Changing a nanobody against a Haloarchaeobius HTH domain-containing protein

The surface covered by the nanobody was built from strands of the target, a protruding loop bearing a proline and a phenylalanine, and an adjacent helix with both nonpolar and acidic side chains. The target was an HTH domain-containing protein from Haloarchaeobius, and the sequence used may represent just one domain. All structures and binding outcomes described here were computed, and none was measured.

Target sequence: MAPTDSHPTDTRTAELWVRSHSPFGAAPERATVLDSLETLEEAGYFDDVAARLWGKRVGLSTMAARTEEGTEILDRVTDFRTWAERNDATIDQFFEKRMMDSQLVNESYLVQELPTLALAEYENGEVVHVAPCIIDGTLQTVEDRVATIEADAEGEIAQRELAPASVR

Starting nanobody sequence: QVQLVEYGGGSVQAGGYLRLSCVASGSLSSDYATGWYRQAPGKERELVASINYDGDAEYADSVKGRFTISRDNAKNTVYLQMNSLKPEDTAVYYCAAINELRNRPDYWGQGTQVTVSS

Computed backbone of the complex, before any changes:
Amino acid sequence: MAPTDSHPTDTRTAELWVRSHSPFGAAPERATVLDSLETLEEAGYFDDVAARLWGKRVGLSTMAARTEEGTEILDRVTDFRTWAERNDATIDQFFEKRMMDSQLVNESYLVQELPTLALAEYENGEVVHVAPCIIDGTLQTVEDRVATIEADAEGEIAQRELAPASVR
Amino acid sequence: QVQLVEYGGGSVQAGGYLRLSCVASGSLSSDYATGWYRQAPGKERELVASINYDGDAEYADSVKGRFTISRDNAKNTVYLQMNSLKPEDTAVYYCAAINELRNRPDYWGQGTQVTVSS
């Protein structure tokens, strides 16, 4: 699809969510995904690429859920579930809710678990794709999705090169 | 923009203790772990302790069991408790904000001297 000239609502953005890890020793393997997304941003396919960290989980009834960061993360997960429902996709096994025990208050509480890597794509501020997901029984990982995006971007660039030259 | 300032350095005898503080001004985003590095004369700067987004602490083998890193988010402060100090711990200690996405330090404090005498 060719971009629409001078249409301010035609924006394409991506968020890459990465689980926190230790800085000791090991280089994170997800750097390749981030590099690919940044290359797509430089090429103009994405108007913005943001990389974000999240933890292993957010307690749903804890103070962490009420912080600015916790609220933002839980709102994102809600948006991702809405996208999945609308598109007959499944993400629940990557975003499980689990009961955990609190040592401090001797009771159980519900947590939202978060994957090690997730990619959300937006058009005009609305979620248009989430990875990882399962669609038609097929797992699409973040890496699988990036490969698809790269192929789509190559097609857009090739279409532009075949178009009549711009007068300028 | 993040600024980091170390406090708590000084001189102690072997077997003693010190507590270092790293105070951040500005907002440290969730993209950053905090690490304590040290550099002895003639040596390369080395990471000795880190605390990541989840609050997980990790240590270099040379300090494990003696040093403890902790964080007080309300004060934007990370602490390094150094117990059972040895002359080999003598160094300038630096606080760093470590970009977890790029696995590299982006911001450094000015450093604080720790001297451990025999």

Residues are numbered sequentially along each chain, so the nanobody positions follow no antibody numbering scheme. In the starting model, the nanobody's CDR2 lay along the target loop from S20 to F24 and reached target W54, G55 and K56, with framework L47 resting on target P23 and F24. CDR3 touched the same loop, crossed the strand residues V18, A51 and L53, and met the helix at L34 and E38. Each trial changed the best design so far, called the template, and was compared with it.

The first trial, S50I/Y53D/N103L, ranked far worse. In the template, binder S50 in CDR2 sat against target P23 and F24, and Y53 lay on target S20, W54 and G55 while its backbone hydrogen bonded to S20. N103 in CDR3 only grazed target H21 and P23. The variant could not be placed reliably on the target, so its new contacts were unknown. It had traded an aromatic ring for a short acid and two polar side chains for branched hydrocarbons, and the loss could not be assigned to any one change.

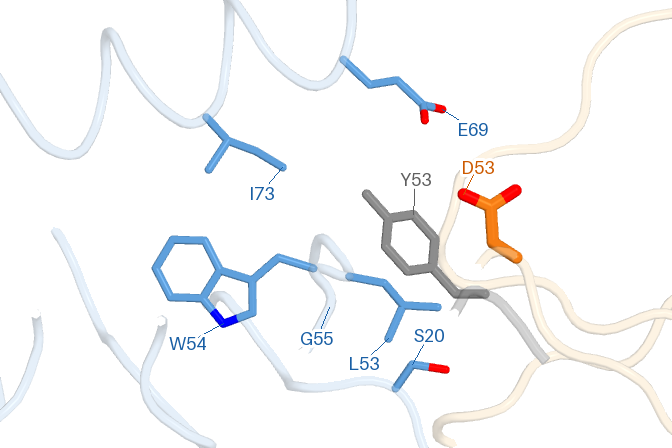
Y53D near target S20, W54 and G55, with the variant laid onto the template's pose, the old side chain in gray, the new one in orange and target residues in blue. Only one of the repeated predictions is pictured each time, with dashes for its possible hydrogen bonds; the description keeps to bonds found in a majority of the models.

With R102I, predicted affinity decreased sharply. Binder R102 in CDR3 had leaned on target L34 and formed a salt bridge with E38 on the helix. Arginine suits such a spot because its aliphatic stem can cover a leucine while its charged tip reaches a carboxylate. Isoleucine offers neither the reach nor the charge, which probably explained the loss, although the variant gave no dependable pose to inspect.

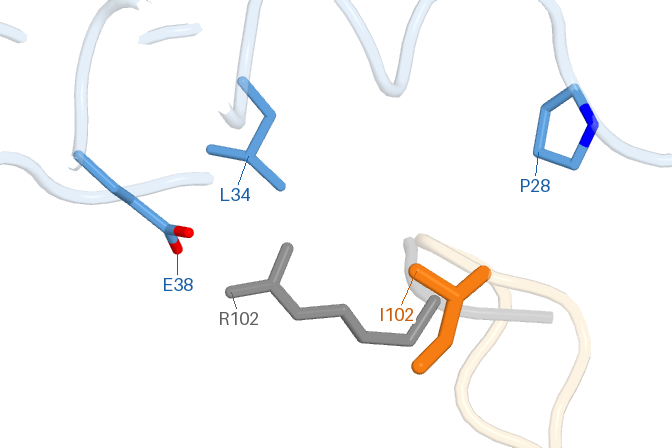
R102I overlaid on the template's pose, beside target P28, L34 and E38.

Y32I/Y59I/I98D was predicted to destabilize the complex severely. Binder Y32 in CDR1 and Y59 in CDR2 had made only glancing contact with target L53 and F24, respectively, whereas I98 in CDR3 rested on target P23. No trustworthy binding mode emerged. A carboxylate is a poor partner for a proline ring, making I98D a reasonable suspect, but the tyrosine changes could also have contributed.

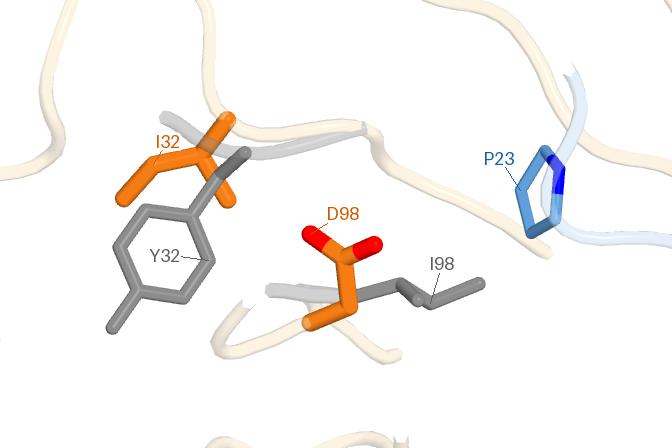
I98D and Y32I overlaid on the template's pose, with target P23.

A33W, in CDR1, ranked about the same as the template. The alanine had hardly reached target P23, while the tryptophan covered target H21, S22 and P23 and hydrogen bonded to the H21 backbone. Elsewhere, binder A60 met target F24, and the backbone of binder E100 bonded to target R30. However, binder S50 lost F24, and both N52 and the Y53 backbone lost their hydrogen bonds to target S20. The large ring seemed to exchange one set of interactions for another, and it was not kept.

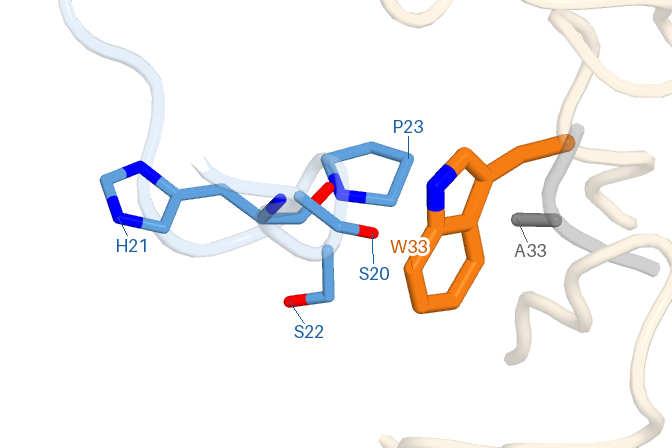
A33W alongside target S20, H21, S22 and P23.

I98L ranked worse. The contact between binder I98 and target P23 could not be followed into the variant, whose placement was uncertain. Leucine has the same mass as isoleucine and is similarly nonpolar, but it branches one carbon farther from the backbone. The result suggested that shape mattered here, either for the fit against the proline or for the conformation of CDR3.

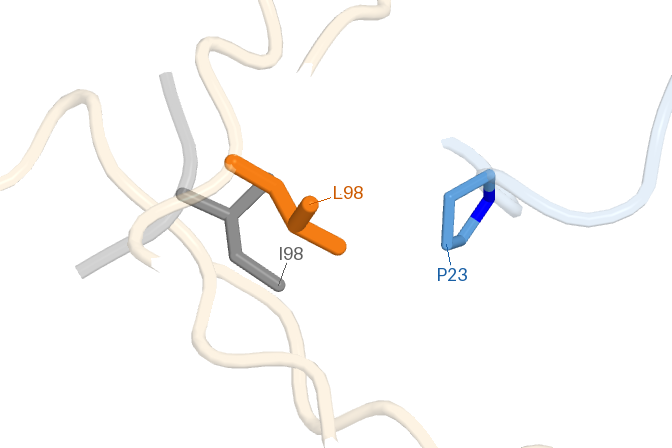
I98L next to target P23.

Predicted affinity was essentially unchanged by S30A. This CDR1 position merely brushed target L53 and E69, whether it held serine or alanine. The hydroxyl apparently did little at the rim of the interface, and the template retained serine.

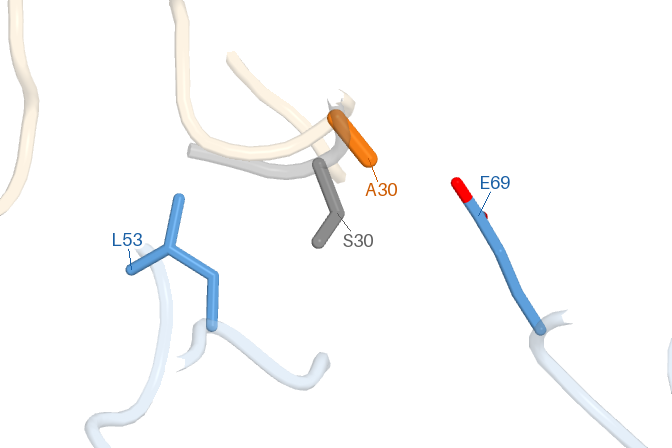
S30A near target L53 and E69.

N103V was predicted to destabilize the complex. Binder N103 had been only marginally in touch with target H21 and P23, so its contacts did not readily explain the result, and the valine variant had no reliable pose. Asparagine can hydrogen bond and adopt backbone angles that a beta-branched residue tolerates poorly, and either property might have mattered in this part of CDR3.

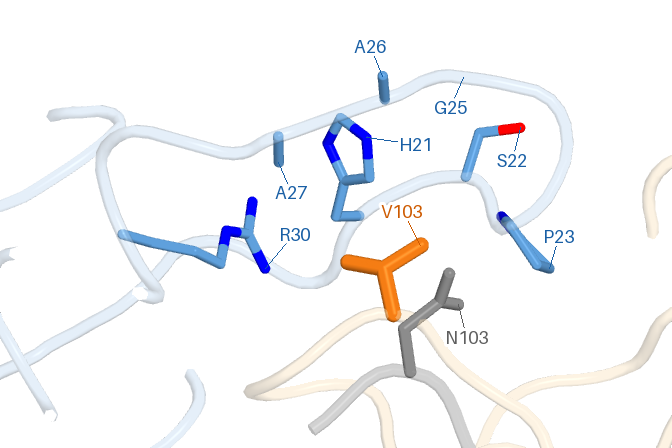
N103V beside the target loop, including H21, P23 and G25.

Shortening a CDR2 side chain with N52S decreased predicted affinity. The binder's asparagine had hydrogen bonded to target S20, and the modelling could not settle on a pose with serine in its place. Serine is also polar, but its shorter reach may have left it unable to make the same bond.

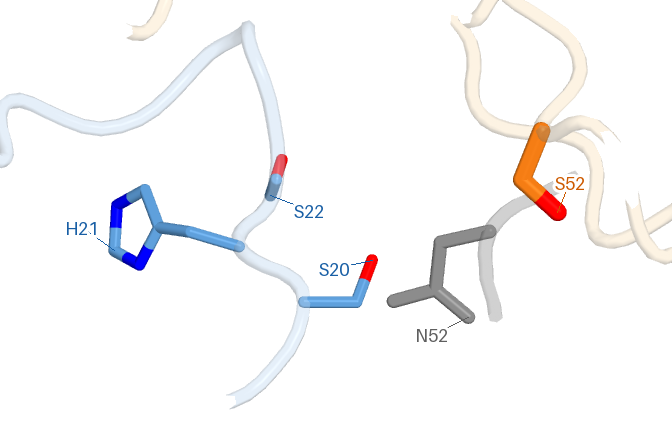
N52S facing target S20, H21 and S22.

L101F ranked better and became the template. At this CDR3 position, leucine had rested on the target's strand residues V18, A51 and L53. Phenylalanine kept these contacts and extended to target R52 and to L34 on the helix. The broader ring probably covered more of the largely nonpolar patch between strands and helix, without bringing a polar group that would need a partner.

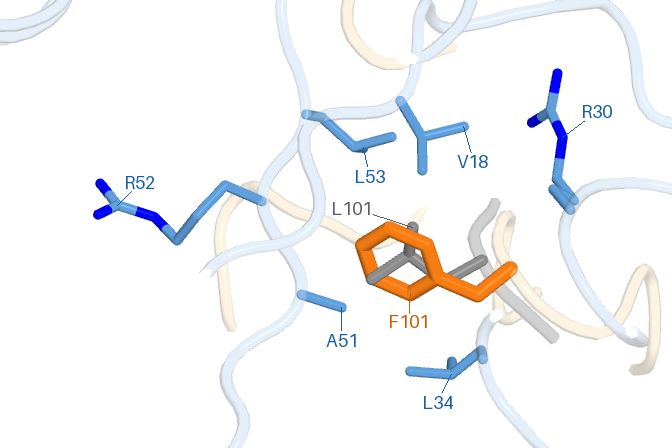
L101F among target V18, L34, A51, R52 and L53.

On this template, S50V ranked worse. Binder S50 had contacted both P23 and F24 of the target, but valine retained only P23. Binder R102 picked up target A31, while binder Y53 lost its packing against target S20, L53 and W54. A nonpolar residue might seem a natural partner for proline and phenylalanine, yet the extra branch appeared to disturb how CDR2 sat on the target.

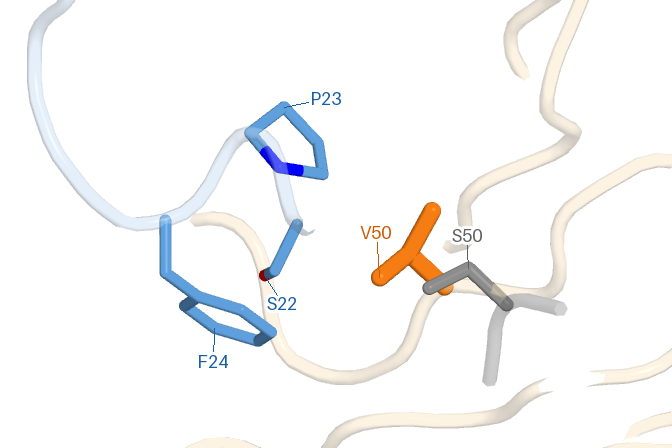
S50V against target S22, P23 and F24.

Y59A was predicted to stabilize the complex and was carried forward with L101F. Both the tyrosine and the alanine at this CDR2 position were at the very limit of contact with target F24, so the contacts did not account for the gain. An indirect effect on neighboring binder residues was possible.

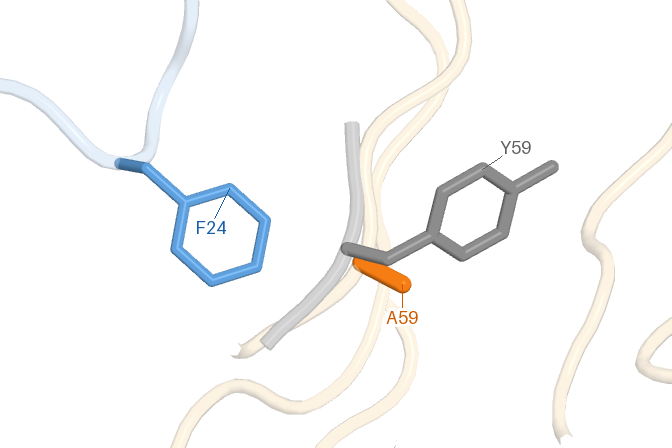
Y59A near target F24.

A large decrease in predicted affinity followed Y53V/E58Y/F101W. In the template, binder Y53 lay on target S20, L53 and W54, E58 in CDR2 hydrogen bonded to target S22 and touched F24, and F101 occupied the patch between strands and helix. The variant had no credible pose. Tryptophan may have been too large for the patch, but the simultaneous loss of a ring at 53 and an acid at 58 left the cause unresolved.

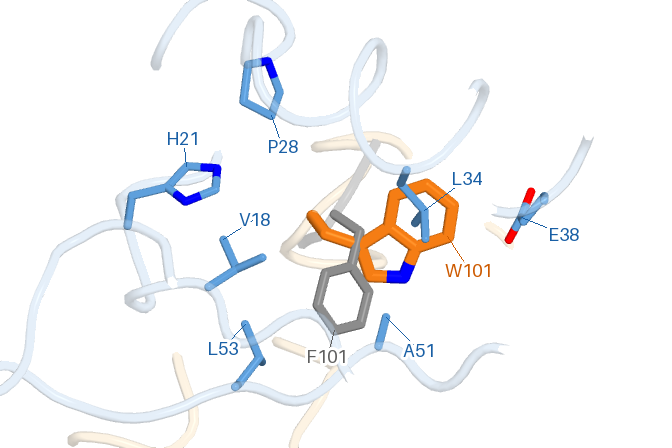
F101W overlaid on the template's pose, among target residues including V18, L34, A51 and L53.

Y53F made no appreciable difference to the ranking. The binder's phenylalanine remained on target S20 and L53 and gained a backbone hydrogen bond to S20, but it no longer packed against target W54, and binder S50 lost target F24. The tyrosine hydroxyl therefore seemed dispensable when the ring was preserved. Tyrosine stayed in the template.

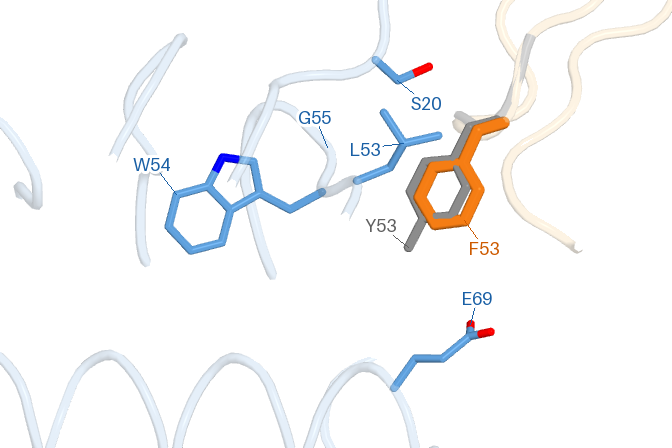
Y53F beside target S20, L53 and W54.

S50V, tried on the template that now included Y59A, decreased predicted affinity. This time valine kept both of the serine's partners, target P23 and F24, but binder N52 lost a hydrogen bond to the backbone of target H21. In both backgrounds, then, valine cost a nearby CDR2 residue some of its contact, consistent with a position better suited to the smaller, polar serine.

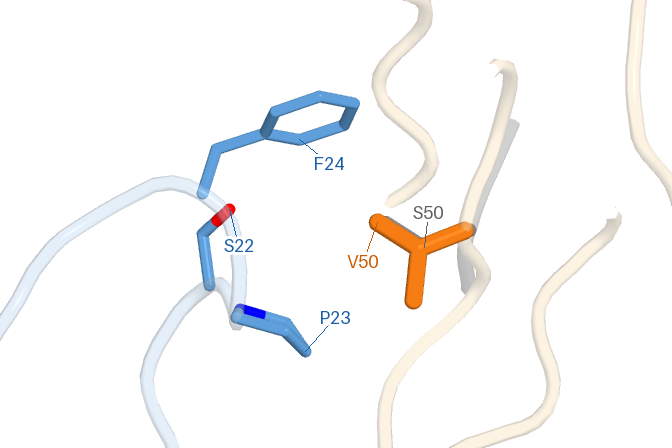
S50V in the Y59A background, with target S22, P23 and F24.

The charge reversal E58K left predicted affinity about where it was and was not adopted. Binder E58 had hydrogen bonded to target S22 and touched F24, whereas lysine lay against both without the hydrogen bond. Binder N52 also lost its bond to the backbone of target H21. Neither a negative charge at 58 nor these bonds appeared essential in this variant, perhaps because the lysine's long stem supplied compensating packing.

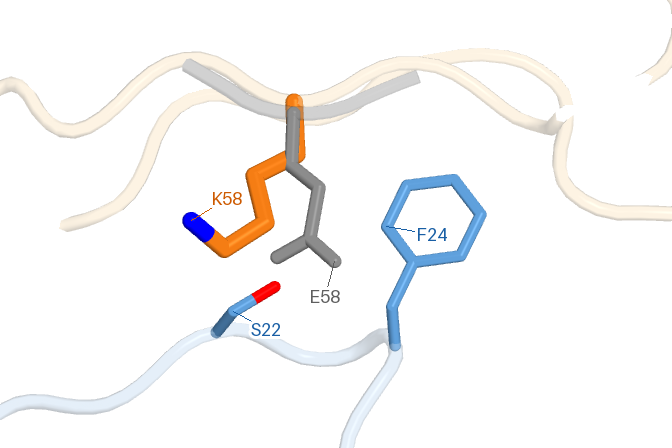
E58K next to target S22 and F24.

E100Q, in CDR3, ranked worse. The binder's glutamate had hydrogen bonded to target S20 and the H21 backbone while packing on S20 and L53. Glutamine kept the S20 hydrogen bond and the L53 contact and added a bond from its own backbone to target R30, but it lost the H21 bond and the packing on S20. Binder N52 also let go of the H21 backbone, and binder Y53 of target W54. A carboxylate accepts hydrogen bonds through both oxygens, while an amide replaces one of them with a donor, so glutamate was probably the better match for this loop.

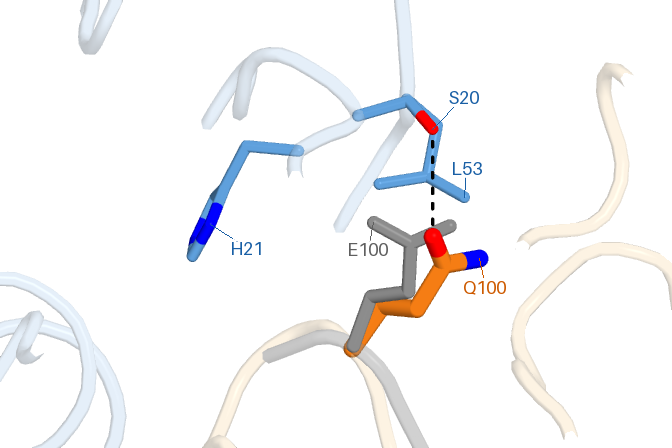
E100Q with target S20, H21 and L53.

F101A was predicted to destabilize the complex. Where the binder's ring had pressed against target V18, L34, A51, R52 and L53, alanine only skimmed V18, R30, A31, L34 and A51, and binder S50 lost target F24. Together with the gain from leucine to phenylalanine, this supported the inference that the patch rewarded a substantial nonpolar side chain.

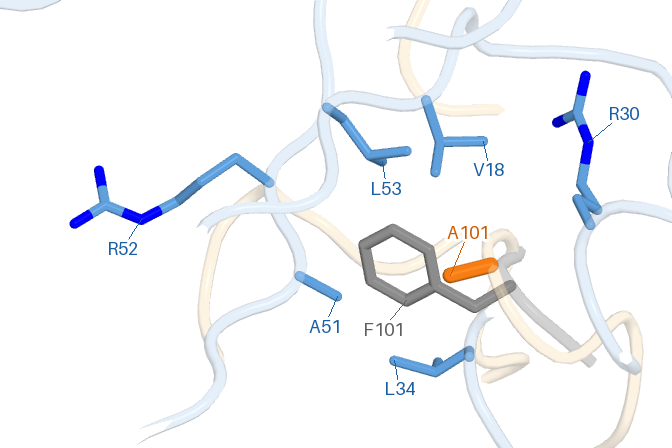
F101A facing target V18, R30, L34, A51, R52 and L53.

With D31N/E58D/N103D, predicted affinity increased, and all three changes entered the template. In CDR1, binder N31 rested on target L53 as the aspartate had. Binder D58 preserved the hydrogen bond to target S22 and the contact with F24, and also packed against S22. Binder N103 had, in this template, touched target P23 and hydrogen bonded to the backbone of P23 and G25; D103 bonded to target H21 instead. Binder S50 lost target F24. Removing a charge beside a leucine, drawing the acid at 58 closer and pairing an aspartate with histidine were all plausible benefits, but none was tested alone.

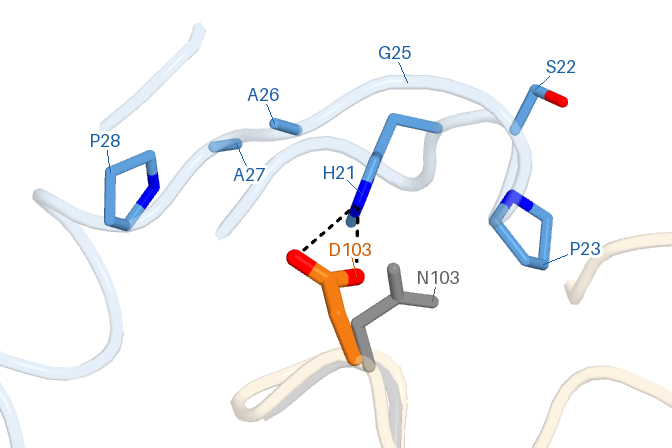
N103D beside the target loop, including H21, P23 and G25.

This design, carrying D31N/E58D/Y59A/L101F/N103D, was the best of the run. It ranked far better than the starting nanobody, and its interface was predicted with confidence.

Final nanobody sequence: QVQLVEYGGGSVQAGGYLRLSCVASGSLSSNYATGWYRQAPGKERELVASINYDGDADAADSVKGRFTISRDNAKNTVYLQMNSLKPEDTAVYYCAAINEFRDRPDYWGQGTQVTVSS

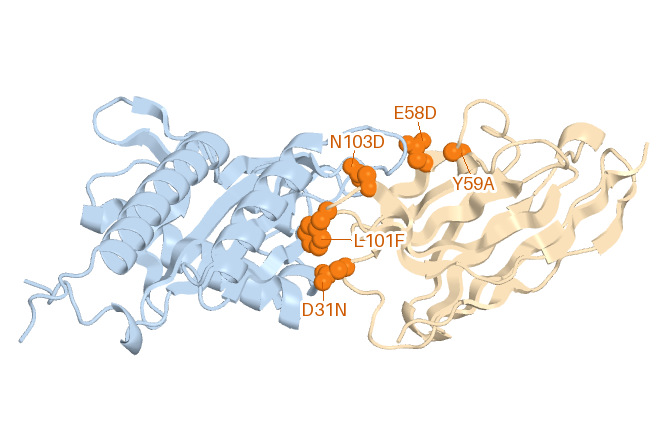
The whole final complex, with the target in pale blue, the binder in pale orange and the side chains that differ from the start as orange spheres.

For this target, the predictions favored a binder that combined nonpolar cover with well-placed polar groups. On the strands and helix, they favored phenylalanine at binder 101, spanning target V18, L34, A51, R52 and L53, and arginine at 102, which in the final model lay on target L34 and formed salt bridges with D35 and E38. At target S20 and H21, they favored asparagine at binder 52 and glutamate at 100, with either tyrosine or phenylalanine acceptable at 53. Target P23 was best met by isoleucine at binder 98 and serine at 50, while framework L47 and A60 covered target F24.

Alanine was preferred to tyrosine at binder 59 for reasons that remained unclear, and N31, D58 and D103 were supported only as a group. Positions 30, 33 and 58 each tolerated a substitution without benefit. The predictions argued against shrinking 52 or 101, neutralizing 100, replacing the arginine at 102 with a hydrocarbon, putting valine at 50 or 103, and even exchanging isoleucine for leucine at 98.